# Shaping a nanobody against a bacterial anti-sigma factor antagonist

The target is a bacterial anti-sigma factor antagonist: MELNTNLENDVLIIEIIGHLDTVTAPVYEKKMLELMADNQLFAADCSQLDYVSSSGLRVLLMTLKTITNKGGKFILYGLQEPVLEVFKICRFDNLFSIVADKEAALQQIND

The starting binder is a nanobody (VHH) of 113 residues: EVQLVESGGGVVQPGGSLRLSCVASRIDFEDSVLAWYRQTPGNQRDWLATIFDAARIAYADSVKGRFTVSRDNAKNTVYLQMNSLRPEDTALYYCRDQFDGYWGQGTLVTVSS

Predicted starting complex, target first:
């Protein structure tokens, strides 16, 4: 799993690449805690996120909770169909802000 | 080891209200995701609502505006407030832990005049 960052207009773009599972979730979580110290607006590029386990869903929800409790925003975009189906089966798709692409994510953050 | 116990079911007239409770034990309740489902005989369990916290709640279209879910972390309890009840709401109501998939035993709601 790789996690790349790029700051665009006060929004931190987080590219999540590969698998988010029991093995990689702790690495993701540690990095996100560091990023949340200095940022409040996040857009997660999920276009290369190939797999999410239940452990992966848990750390994504904790990211959402922590960011929004501080008054920030956390938006997911580009979810691949197999991963989106996992969200729908677990009924998490309505708990997140999920949009099609980066432009939609940046627009929703500015609303 | 997770235990979910629903209560509050009963018989109510159409248009009436009922509040269901789900008490959870042996779970990290504050960080759990809990949901309500219902089932009529011969059918699959239908999803009704999911709650993570007060800011993160989702409802099925069929109950949106009539049902409200809430949670009390101090009591390890999730509530389902059901208003404007209709005969088609008659079902066995379950709560579920969405991460680990544990179900309660259910509580029966009957909407009949």
């Amino acid at each position: 799993m790789e996690l790349n960052t790029n700051l665009e207009n006060d929004v931190l773009i987080i590219e999540i690449i590969g698998h988010l599972d029991t093995v990689t979730a702790p690495v993701y979580e540690k990095k996100m805690l560091e990023l949340m110290a200095d940022n409040q607006l996040f857009a997660a590029d999920c276009s290369q996120l190939d797999y999410v386990s239940s452990s992966g869903l848990r750390v994504l929800l904790m990211t959402l909770k922590t960011i929004t409790n501080k008054g920030g925003k956390f938006i997911l975009y580009g979810l691949q169909e197999p991963v989106l189906e996992v969200f729908k089966i677990c009924r998490f798709d309505n708990l997140f802000s999920i949009v099609a692409d980066k432009e939609a994510a940046l627009q929703q953050i500015n609303d | 080891e997770v235990q979910l116990v629903e209560s509050g079911g009963g018989v109510v007239q159409p248009g009436g209200s009922l509040r269901l409770s789900c008490v959870a034990s042996r779970i990290d309740f504050e960080d759990s995701v809990l949901a309500w489902y219902r089932q009529t005989p011969g059918n699959q369990r239908d999803w009704l609502a999911t709650i993570f916290d007060a800011a993160r709640i989702a409802y099925a279209d069929s109950v949106k505006g009539r049902f409200t879910v809430s949670r009390d972390n101090a009591k390890n309890t999730v509530y389902l407030q059901m208003n404007s009840l209709r005969p088609e709401d008659t079902a066995l109501y379950y709560c579920r832990d969405q991460f680990d998939g544990y179900w309660g035993q259910g509580t029966l709601v009957t909407v009949s005049s």

All structures and binding effects described here are computed, and none is measured. Residues are numbered sequentially along each chain, not by an antibody scheme.

The site is mostly helical. The target's Leu57, Leu61, Met62, Leu64, Phe92 and Leu95 offer a hydrophobic surface, accompanied by the charged Arg58, Lys65 and Arg91 (a loop residue) and the polar Thr68, Asn69 and Asn94. The nanobody meets it with all three binding loops, CDR1, CDR2 and CDR3, and with framework residue Trp47.

Each mutant is made from, and compared with, the working design, meaning the best design so far. At first, that is the starting nanobody.

## 1. Ile57Val and Phe99Met

Might the Ile57Val, Phe99Met mutant be expected to bind the target more poorly?

Yes, poorer binding is expected, and neither change is kept. The binder's Ile57, in CDR2, only grazes the target's Leu95, whereas Phe99, in CDR3, rests against the target's Leu57, Arg58, Leu61 and Phe92. The mutant cannot be placed reliably on the target. Losing the ring is a plausible cause, but the two changes cannot be separated.

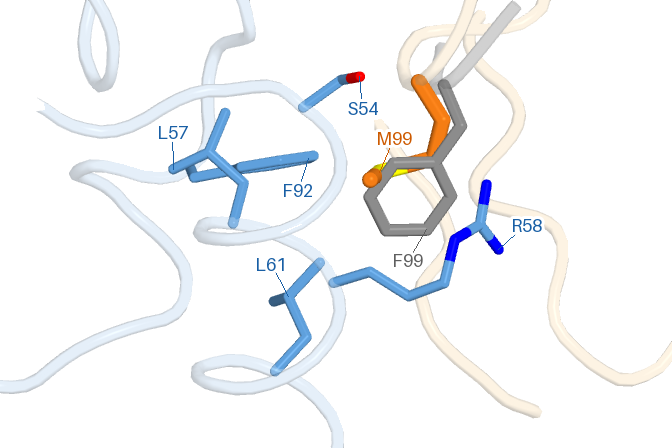
Phe99Met beside target Leu57, Arg58, Leu61 and Phe92, with the old side chain gray, the new one orange and target residues blue. Here and below, any dashes link polar atoms that lie close in one sampled model; only those that persist from model to model count as bonds in the text.

## 2. Phe99Gln

I only have budget for mutants predicted to improve binding. Does Phe99Gln qualify?

It doesn't; predicted binding goes down, so Phe99 stays. The change offers a polar amide to the target's Leu57, Leu61 and Phe92. No trustworthy arrangement of the complex emerges, but the result suggests that this patch prefers a nonpolar partner.

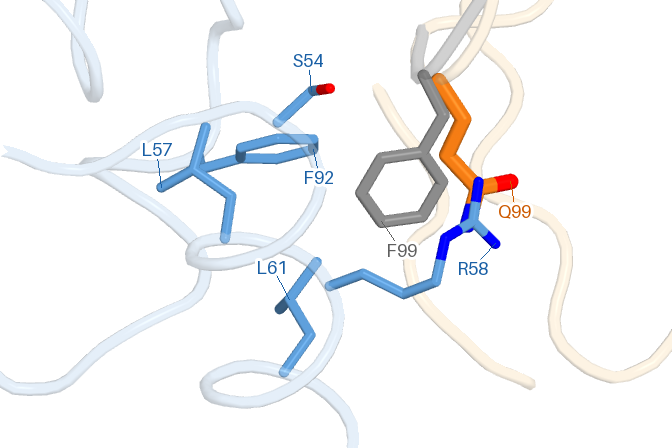
Phe99Gln laid onto the earlier design's pose, near target Leu57, Arg58, Leu61 and Phe92.

## 3. Phe52Leu and Ala58Gly

Is the Phe52Leu, Ala58Gly mutant a poorer binder than the working design?

Yes, it is predicted to be poorer, and the pair is dropped. In CDR2, Phe52 lies against the target's Leu61 and Lys65, and Ala58 touches the target's Asn94. Both side chains shrink, and glycine also loosens the backbone. With the new contacts uncertain, neither change can be singled out.

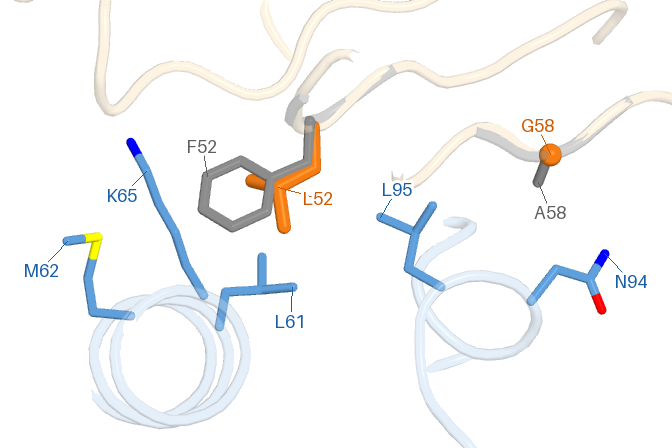
Phe52Leu and Ala58Gly laid onto the earlier design's pose, near target Leu61, Lys65 and Asn94.

## 4. Thr50Tyr

Might the Thr50Tyr mutant be expected to bind more weakly?

Yes, weaker binding is expected, and the working design stands. Thr50, in CDR2, contacts the target's Leu95. Tyrosine's broad, rigid ring may be hard to fit there, although there is no dependable model of the mutant complex to confirm it.

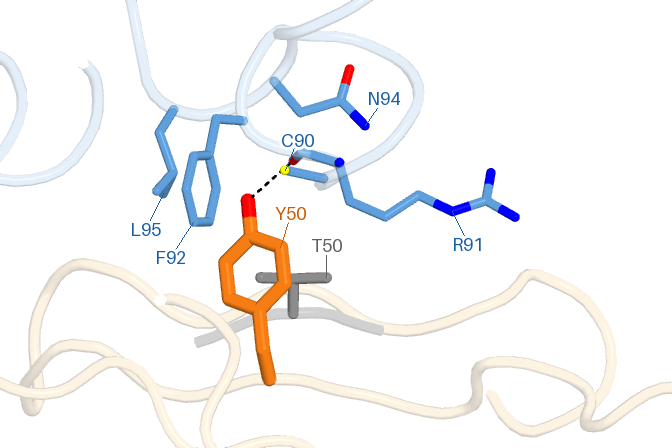
Thr50Tyr with target Arg91, Phe92 and Leu95.

## 5. Phe52Tyr and Gln98Asp

My budget covers only predicted gains in binding. Does Phe52Tyr with Gln98Asp qualify?

It doesn't; computed binding falls, and both are set aside. Gln98, in CDR3, hydrogen-bonds to the backbone of the target's Cys90 and leans on its Phe92. Aspartate is shorter and charged, while tyrosine adds a hydroxyl near the target's Leu61 and Lys65. Either group could be costly to bury, but the mutant's placement is too uncertain to tell.

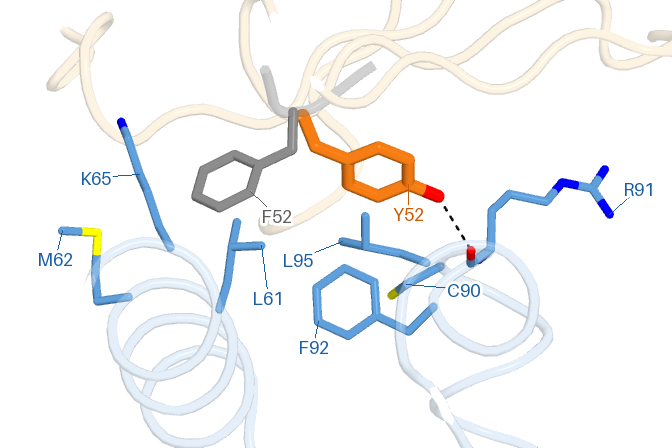
Phe52Tyr with target residues including Leu61, Met62 and Lys65.

## 6. Arg56Asn

Is the Arg56Asn mutant a poorer binder than the working design?

No, it is predicted to be a better one, and it becomes the working design. Like arginine, this CDR2 asparagine touches the target's Leu64 and hydrogen-bonds to its Thr68. The gains lie elsewhere: the binder's Asp53 hydrogen-bonds to target Asn69, the backbone of binder Glu30 bonds to target Lys65, and binder Trp47 reaches target Asn94. A shorter, neutral side chain may let the nanobody settle closer to a helix that already carries positive charge.

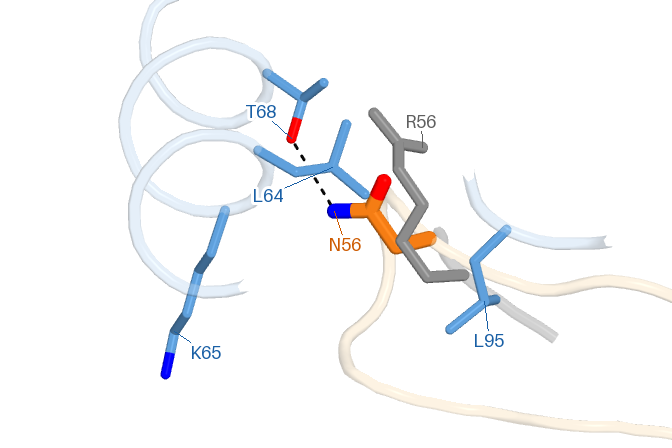
Arg56Asn with target Leu64, Lys65 and Thr68.

## 7. Phe52Tyr and Asp53Tyr

Might Phe52Tyr together with Asp53Tyr be expected to weaken binding?

Yes, far poorer binding is expected, and neither is kept. The mutant enlarges the ring beside the target's Leu61 and Lys65 and removes the carboxylate that bonds to its Asn69. Adjacent tyrosines may crowd CDR2, but their contacts cannot be established.

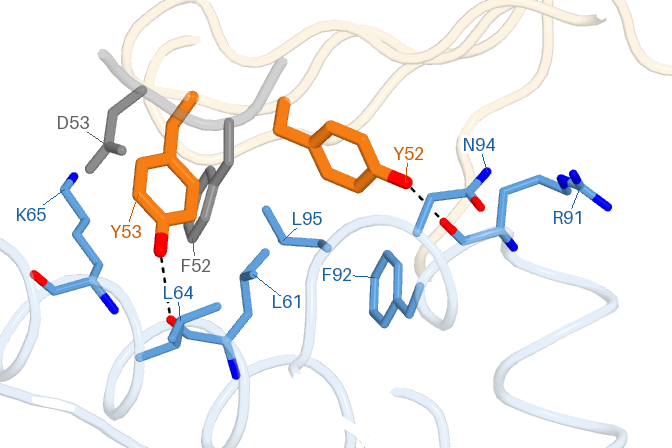
Phe52Tyr and Asp53Tyr with target residues including Leu61, Leu64 and Lys65.

## 8. Asn56Asp and Phe99Met

I can only afford mutants expected to bind better. Does Asn56Asp with Phe99Met qualify?

It doesn't; predicted binding drops sharply, and the working design stands. Aspartate cannot donate a hydrogen bond, as Asn56 may do to the target's Thr68. Methionine replaces the ring lying against the target's Arg58, Leu61 and Phe92. The complex is not modelled convincingly, and because Phe99Met again comes with a second change, its share is unknown.

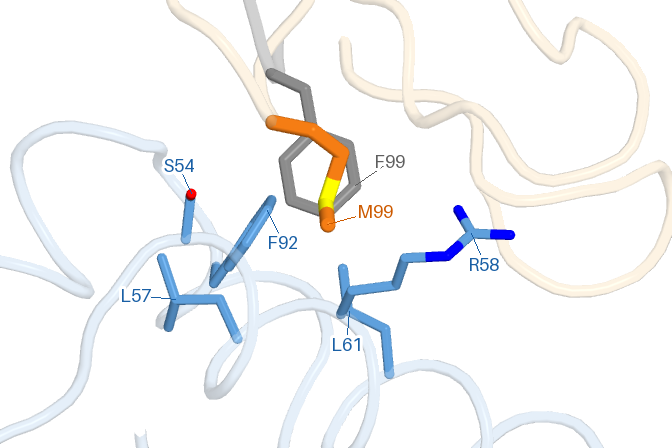
Phe99Met with target Arg58, Leu61 and Phe92.

## 9. Asp53Ile

Is the Asp53Ile mutant a poorer binder than the working design?

Yes, it is predicted to be far poorer, so Asp53 stays. Isoleucine is nonpolar and branched, and its side chain cannot hydrogen-bond to the target's Asn69. No reliable structure results, but this lone change suggests that the polar link matters.

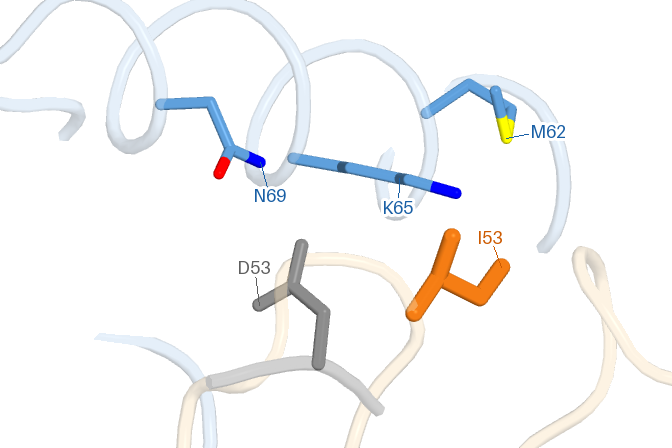
Asp53Ile laid onto the earlier design's pose, near target Met62, Lys65 and Asn69.

## 10. Phe52Leu

Might Phe52Leu alone be expected to give poorer binding?

No; the mutant is predicted to bind better, and the change is carried forward. Leucine meets the target's Leu61 and Lys65 just as phenylalanine does, so the contacts do not explain the gain. The loss in mutant 3 now seems to stem from Ala58Gly or from the pairing, though that mutant also had Arg56.

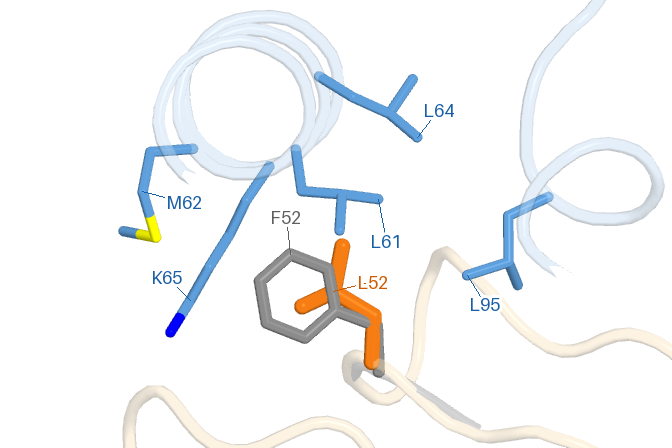
Phe52Leu with target Leu61, Leu64 and Lys65.

## 11. Gln98Phe

I only have budget for predicted improvements. Does Gln98Phe qualify?

It doesn't; computed binding is about flat, and Gln98 stays. The ring touches the target's Cys90 and Phe92 but gives up the backbone hydrogen bond. Binder Ala58 gains contact with target Leu95, while binder Val33, Trp47 and Thr50 lose touch with target Phe92, Asn94 and Leu95, respectively. The gains and losses appear to cancel.

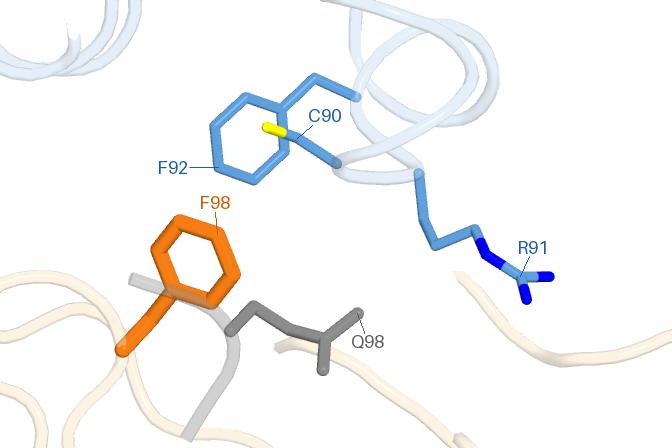
Gln98Phe with target Cys90, Arg91 and Phe92.

## 12. Leu52Phe and Asp53Glu

Is the Leu52Phe, Asp53Glu mutant a poorer binder than the working design?

Yes, a far poorer one by prediction, and it is discarded. It restores the less favored ring beside the target's Leu61 and Lys65 and lengthens the acid that bonds to its Asn69. Both may contribute, but where the new side chains sit is unresolved.

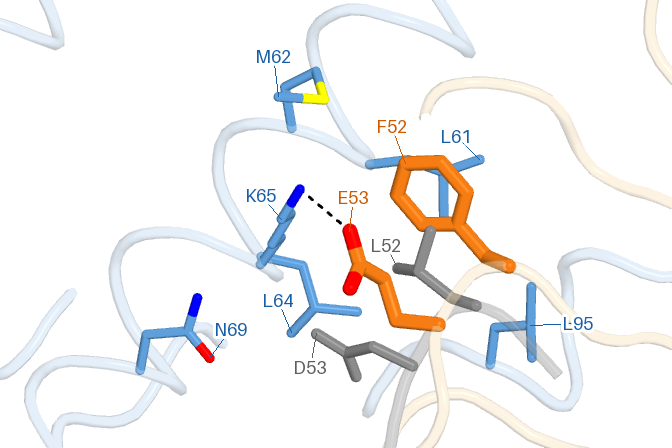
Leu52Phe and Asp53Glu with target Leu61, Lys65 and Asn69.

## 13. Asp53Glu

Might Asp53Glu by itself be expected to weaken binding?

Yes, poorer binding is expected, so Asp53 remains. Glutamate lies against the target's Lys65 and no longer bonds to its Asn69, while binder Leu52 picks up target Leu64. Since the charge is unchanged, the placement of the polar group seems to be what counts. The loss is milder than in mutant 12, consistent with an added cost from Leu52Phe there.

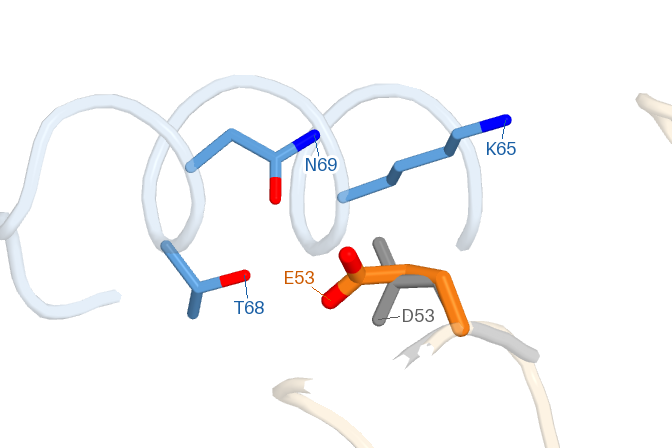
Asp53Glu with target Lys65, Thr68 and Asn69.

## 14. Phe99Leu

My budget stretches only to expected gains in binding. Does Phe99Leu qualify?

It qualifies; predicted binding goes up, and Leu99 joins the working design. Leucine keeps the same target partners, Leu57, Arg58, Leu61 and Phe92, so no new contact accounts for the gain. A compact hydrophobic side chain may simply fit more comfortably than the ring.

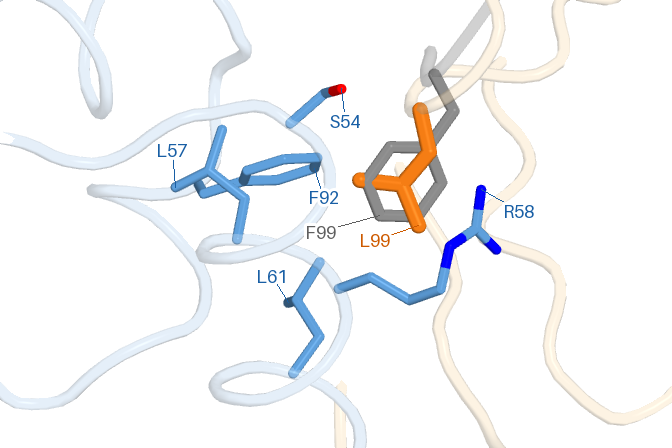
Phe99Leu with target Leu57, Arg58, Leu61 and Phe92.

## 15. Asp31Ser

Is the Asp31Ser mutant a poorer binder than the working design?

No, it is modelled as roughly equivalent, and the working design stands. Asp31, in CDR1, touches the target's Met62 and forms a salt bridge with its Lys65. Serine keeps the Met62 contact and trades the bridge for side-chain and backbone hydrogen bonds to target Arg58. Binder Asp53 also comes against target Lys65. The salt bridge appears replaceable.

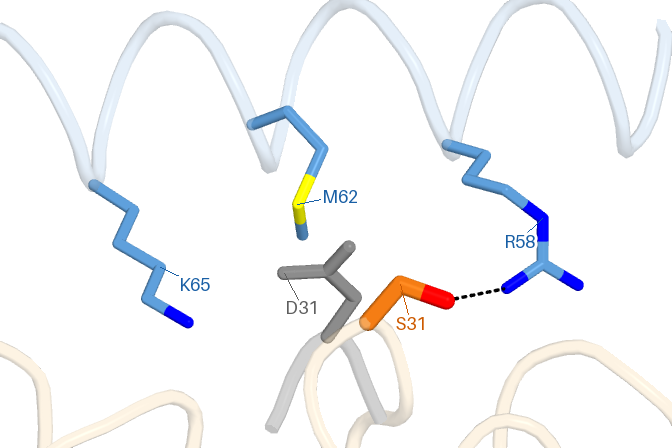
Asp31Ser with target Arg58, Met62 and Lys65.

## 16. Asp31Asn and Ala55Leu

Might the Asp31Asn, Ala55Leu mutant be expected to bind more poorly?

No; better binding is expected, and both changes are kept. Asn31 still touches the target's Met62, without the salt bridge to its Lys65. In CDR2, Ala55 merely brushes the target's Thr68, whereas leucine reaches its Asn69. That added contact may help, but neither change is tested alone.

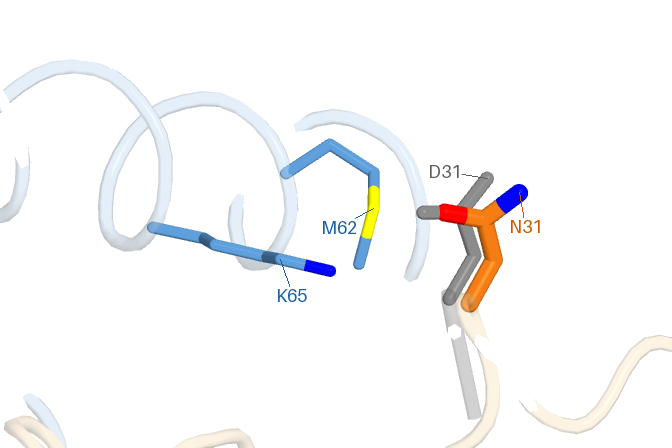
Asp31Asn with target Met62 and Lys65.

## 17. Thr50Met

I can only fund mutants predicted to bind better. Does Thr50Met qualify?

It qualifies; computed binding rises, and Met50 is carried forward. Threonine touches only the target's Leu95, while methionine also reaches its Arg91 and Phe92. Binder Val33 gains target Leu61 and Leu95, binder Leu99 exchanges target Leu61 for Ser54, and binder Leu52 loses a contact with target Leu64. A flexible hydrophobic chain plausibly fills space that tyrosine's rigid ring cannot.

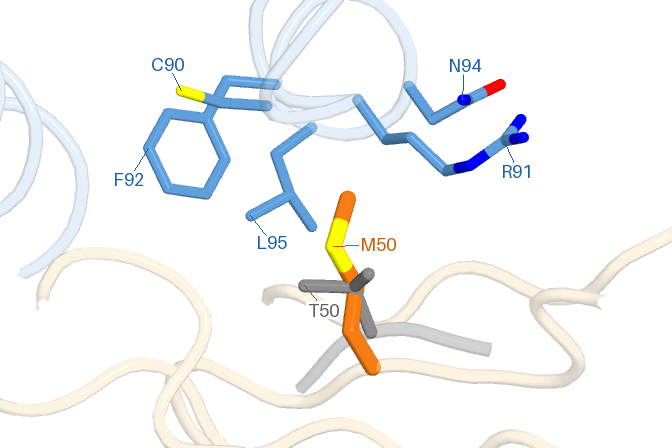
Thr50Met with target Arg91, Phe92 and Leu95.

## 18. Asp53Leu and Leu99Val

Is the Asp53Leu, Leu99Val mutant a poorer binder than the working design?

Yes, it is predicted to be far poorer, and neither change is kept. Leu53 rests on the target's Lys65 with no bond to its Asn69, and the shorter Val99 misses its Leu57. Among other shifts, binder Asn31 loses target Met62, and binder Leu55 moves from target Asn69 to Thr68. Asp53Ile makes position 53 a likely cause, though valine may add to the loss.

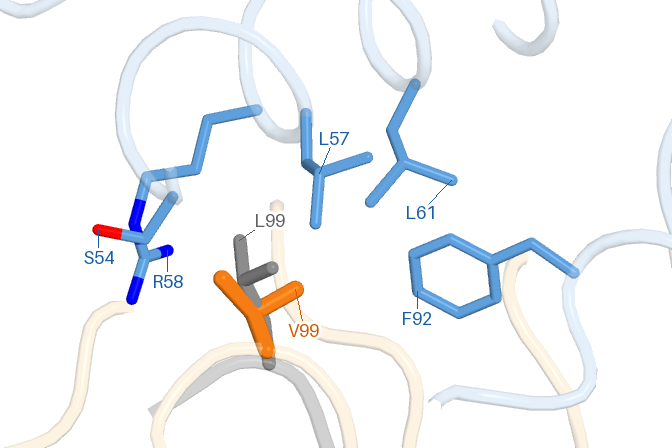
Leu99Val with target Ser54, Leu57, Arg58 and Phe92.

## 19. Asp53Gln

Might the Asp53Gln mutant be expected to bind more poorly?

No; similar binding is expected, and Asp53 stays. Glutamine preserves the hydrogen bond to the target's Asn69, and it also touches target Lys65 and bonds to that residue's backbone. Binder Leu55 leaves target Asn69 and, with binder Asn56, settles against target Thr68. Position 53 thus seems to need the hydrogen bond more than the negative charge.

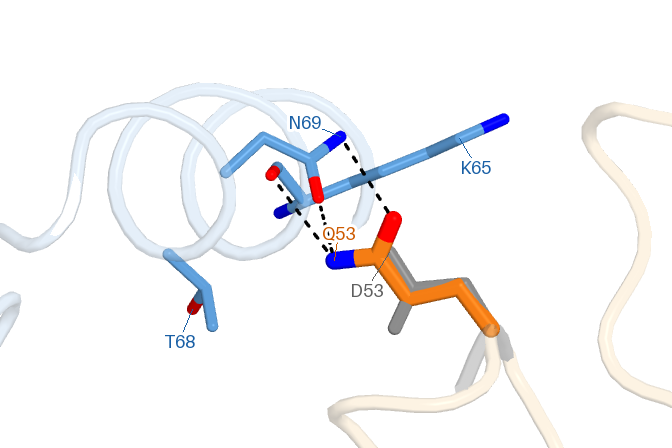
Asp53Gln with target Lys65, Thr68 and Asn69.

## Which design is best overall?

Mutant 17 is the best, and it is predicted to bind far better than the starting nanobody. It carries Asp31Asn, Thr50Met, Phe52Leu, Ala55Leu, Arg56Asn and Phe99Leu.

Its sequence is: EVQLVESGGGVVQPGGSLRLSCVASRIDFENSVLAWYRQTPGNQRDWLAMILDALNIAYADSVKGRFTVSRDNAKNTVYLQMNSLRPEDTALYYCRDQLDGYWGQGTLVTVSS

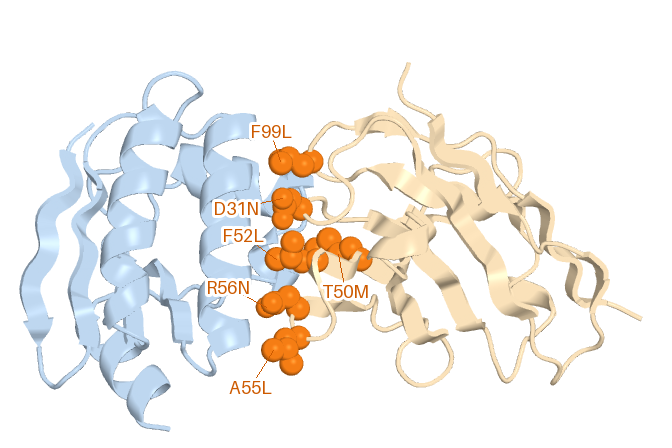
The whole final complex, with the target pale blue, the binder pale orange and side chains that differ from the start as orange spheres.

## What does this target want from a binder?

The predictions favor medium-sized, nonaromatic hydrophobic side chains over the target's nonpolar surface. The binder's Met50 covers target Arg91, Phe92 and Leu95, its Leu52 meets target Leu61 and Lys65, and its Leu99 lies against target Ser54, Leu57, Arg58 and Phe92. The binder's Val33, Trp47 and Ala58 complete this packing.

Around it, they favor well-placed hydrogen bonds: from binder Asn56 to target Thr68, and from aspartate or glutamine at binder position 53 to target Asn69. In the final model, binder Asn31 and the Glu30 backbone also bond to target Lys65, and binder Asp100 forms a salt bridge with target Arg58. Binder positions 31 and 98 are more tolerant, accepting serine and phenylalanine respectively, while Leu55 is supported only together with Asn31.

In the binder, the predictions argue against tyrosine at 50, glutamine at 99, a return to arginine at 56 or phenylalanine at 52 and 99, and, above all, any side chain at 53 that gives up the hydrogen bond to the target's Asn69.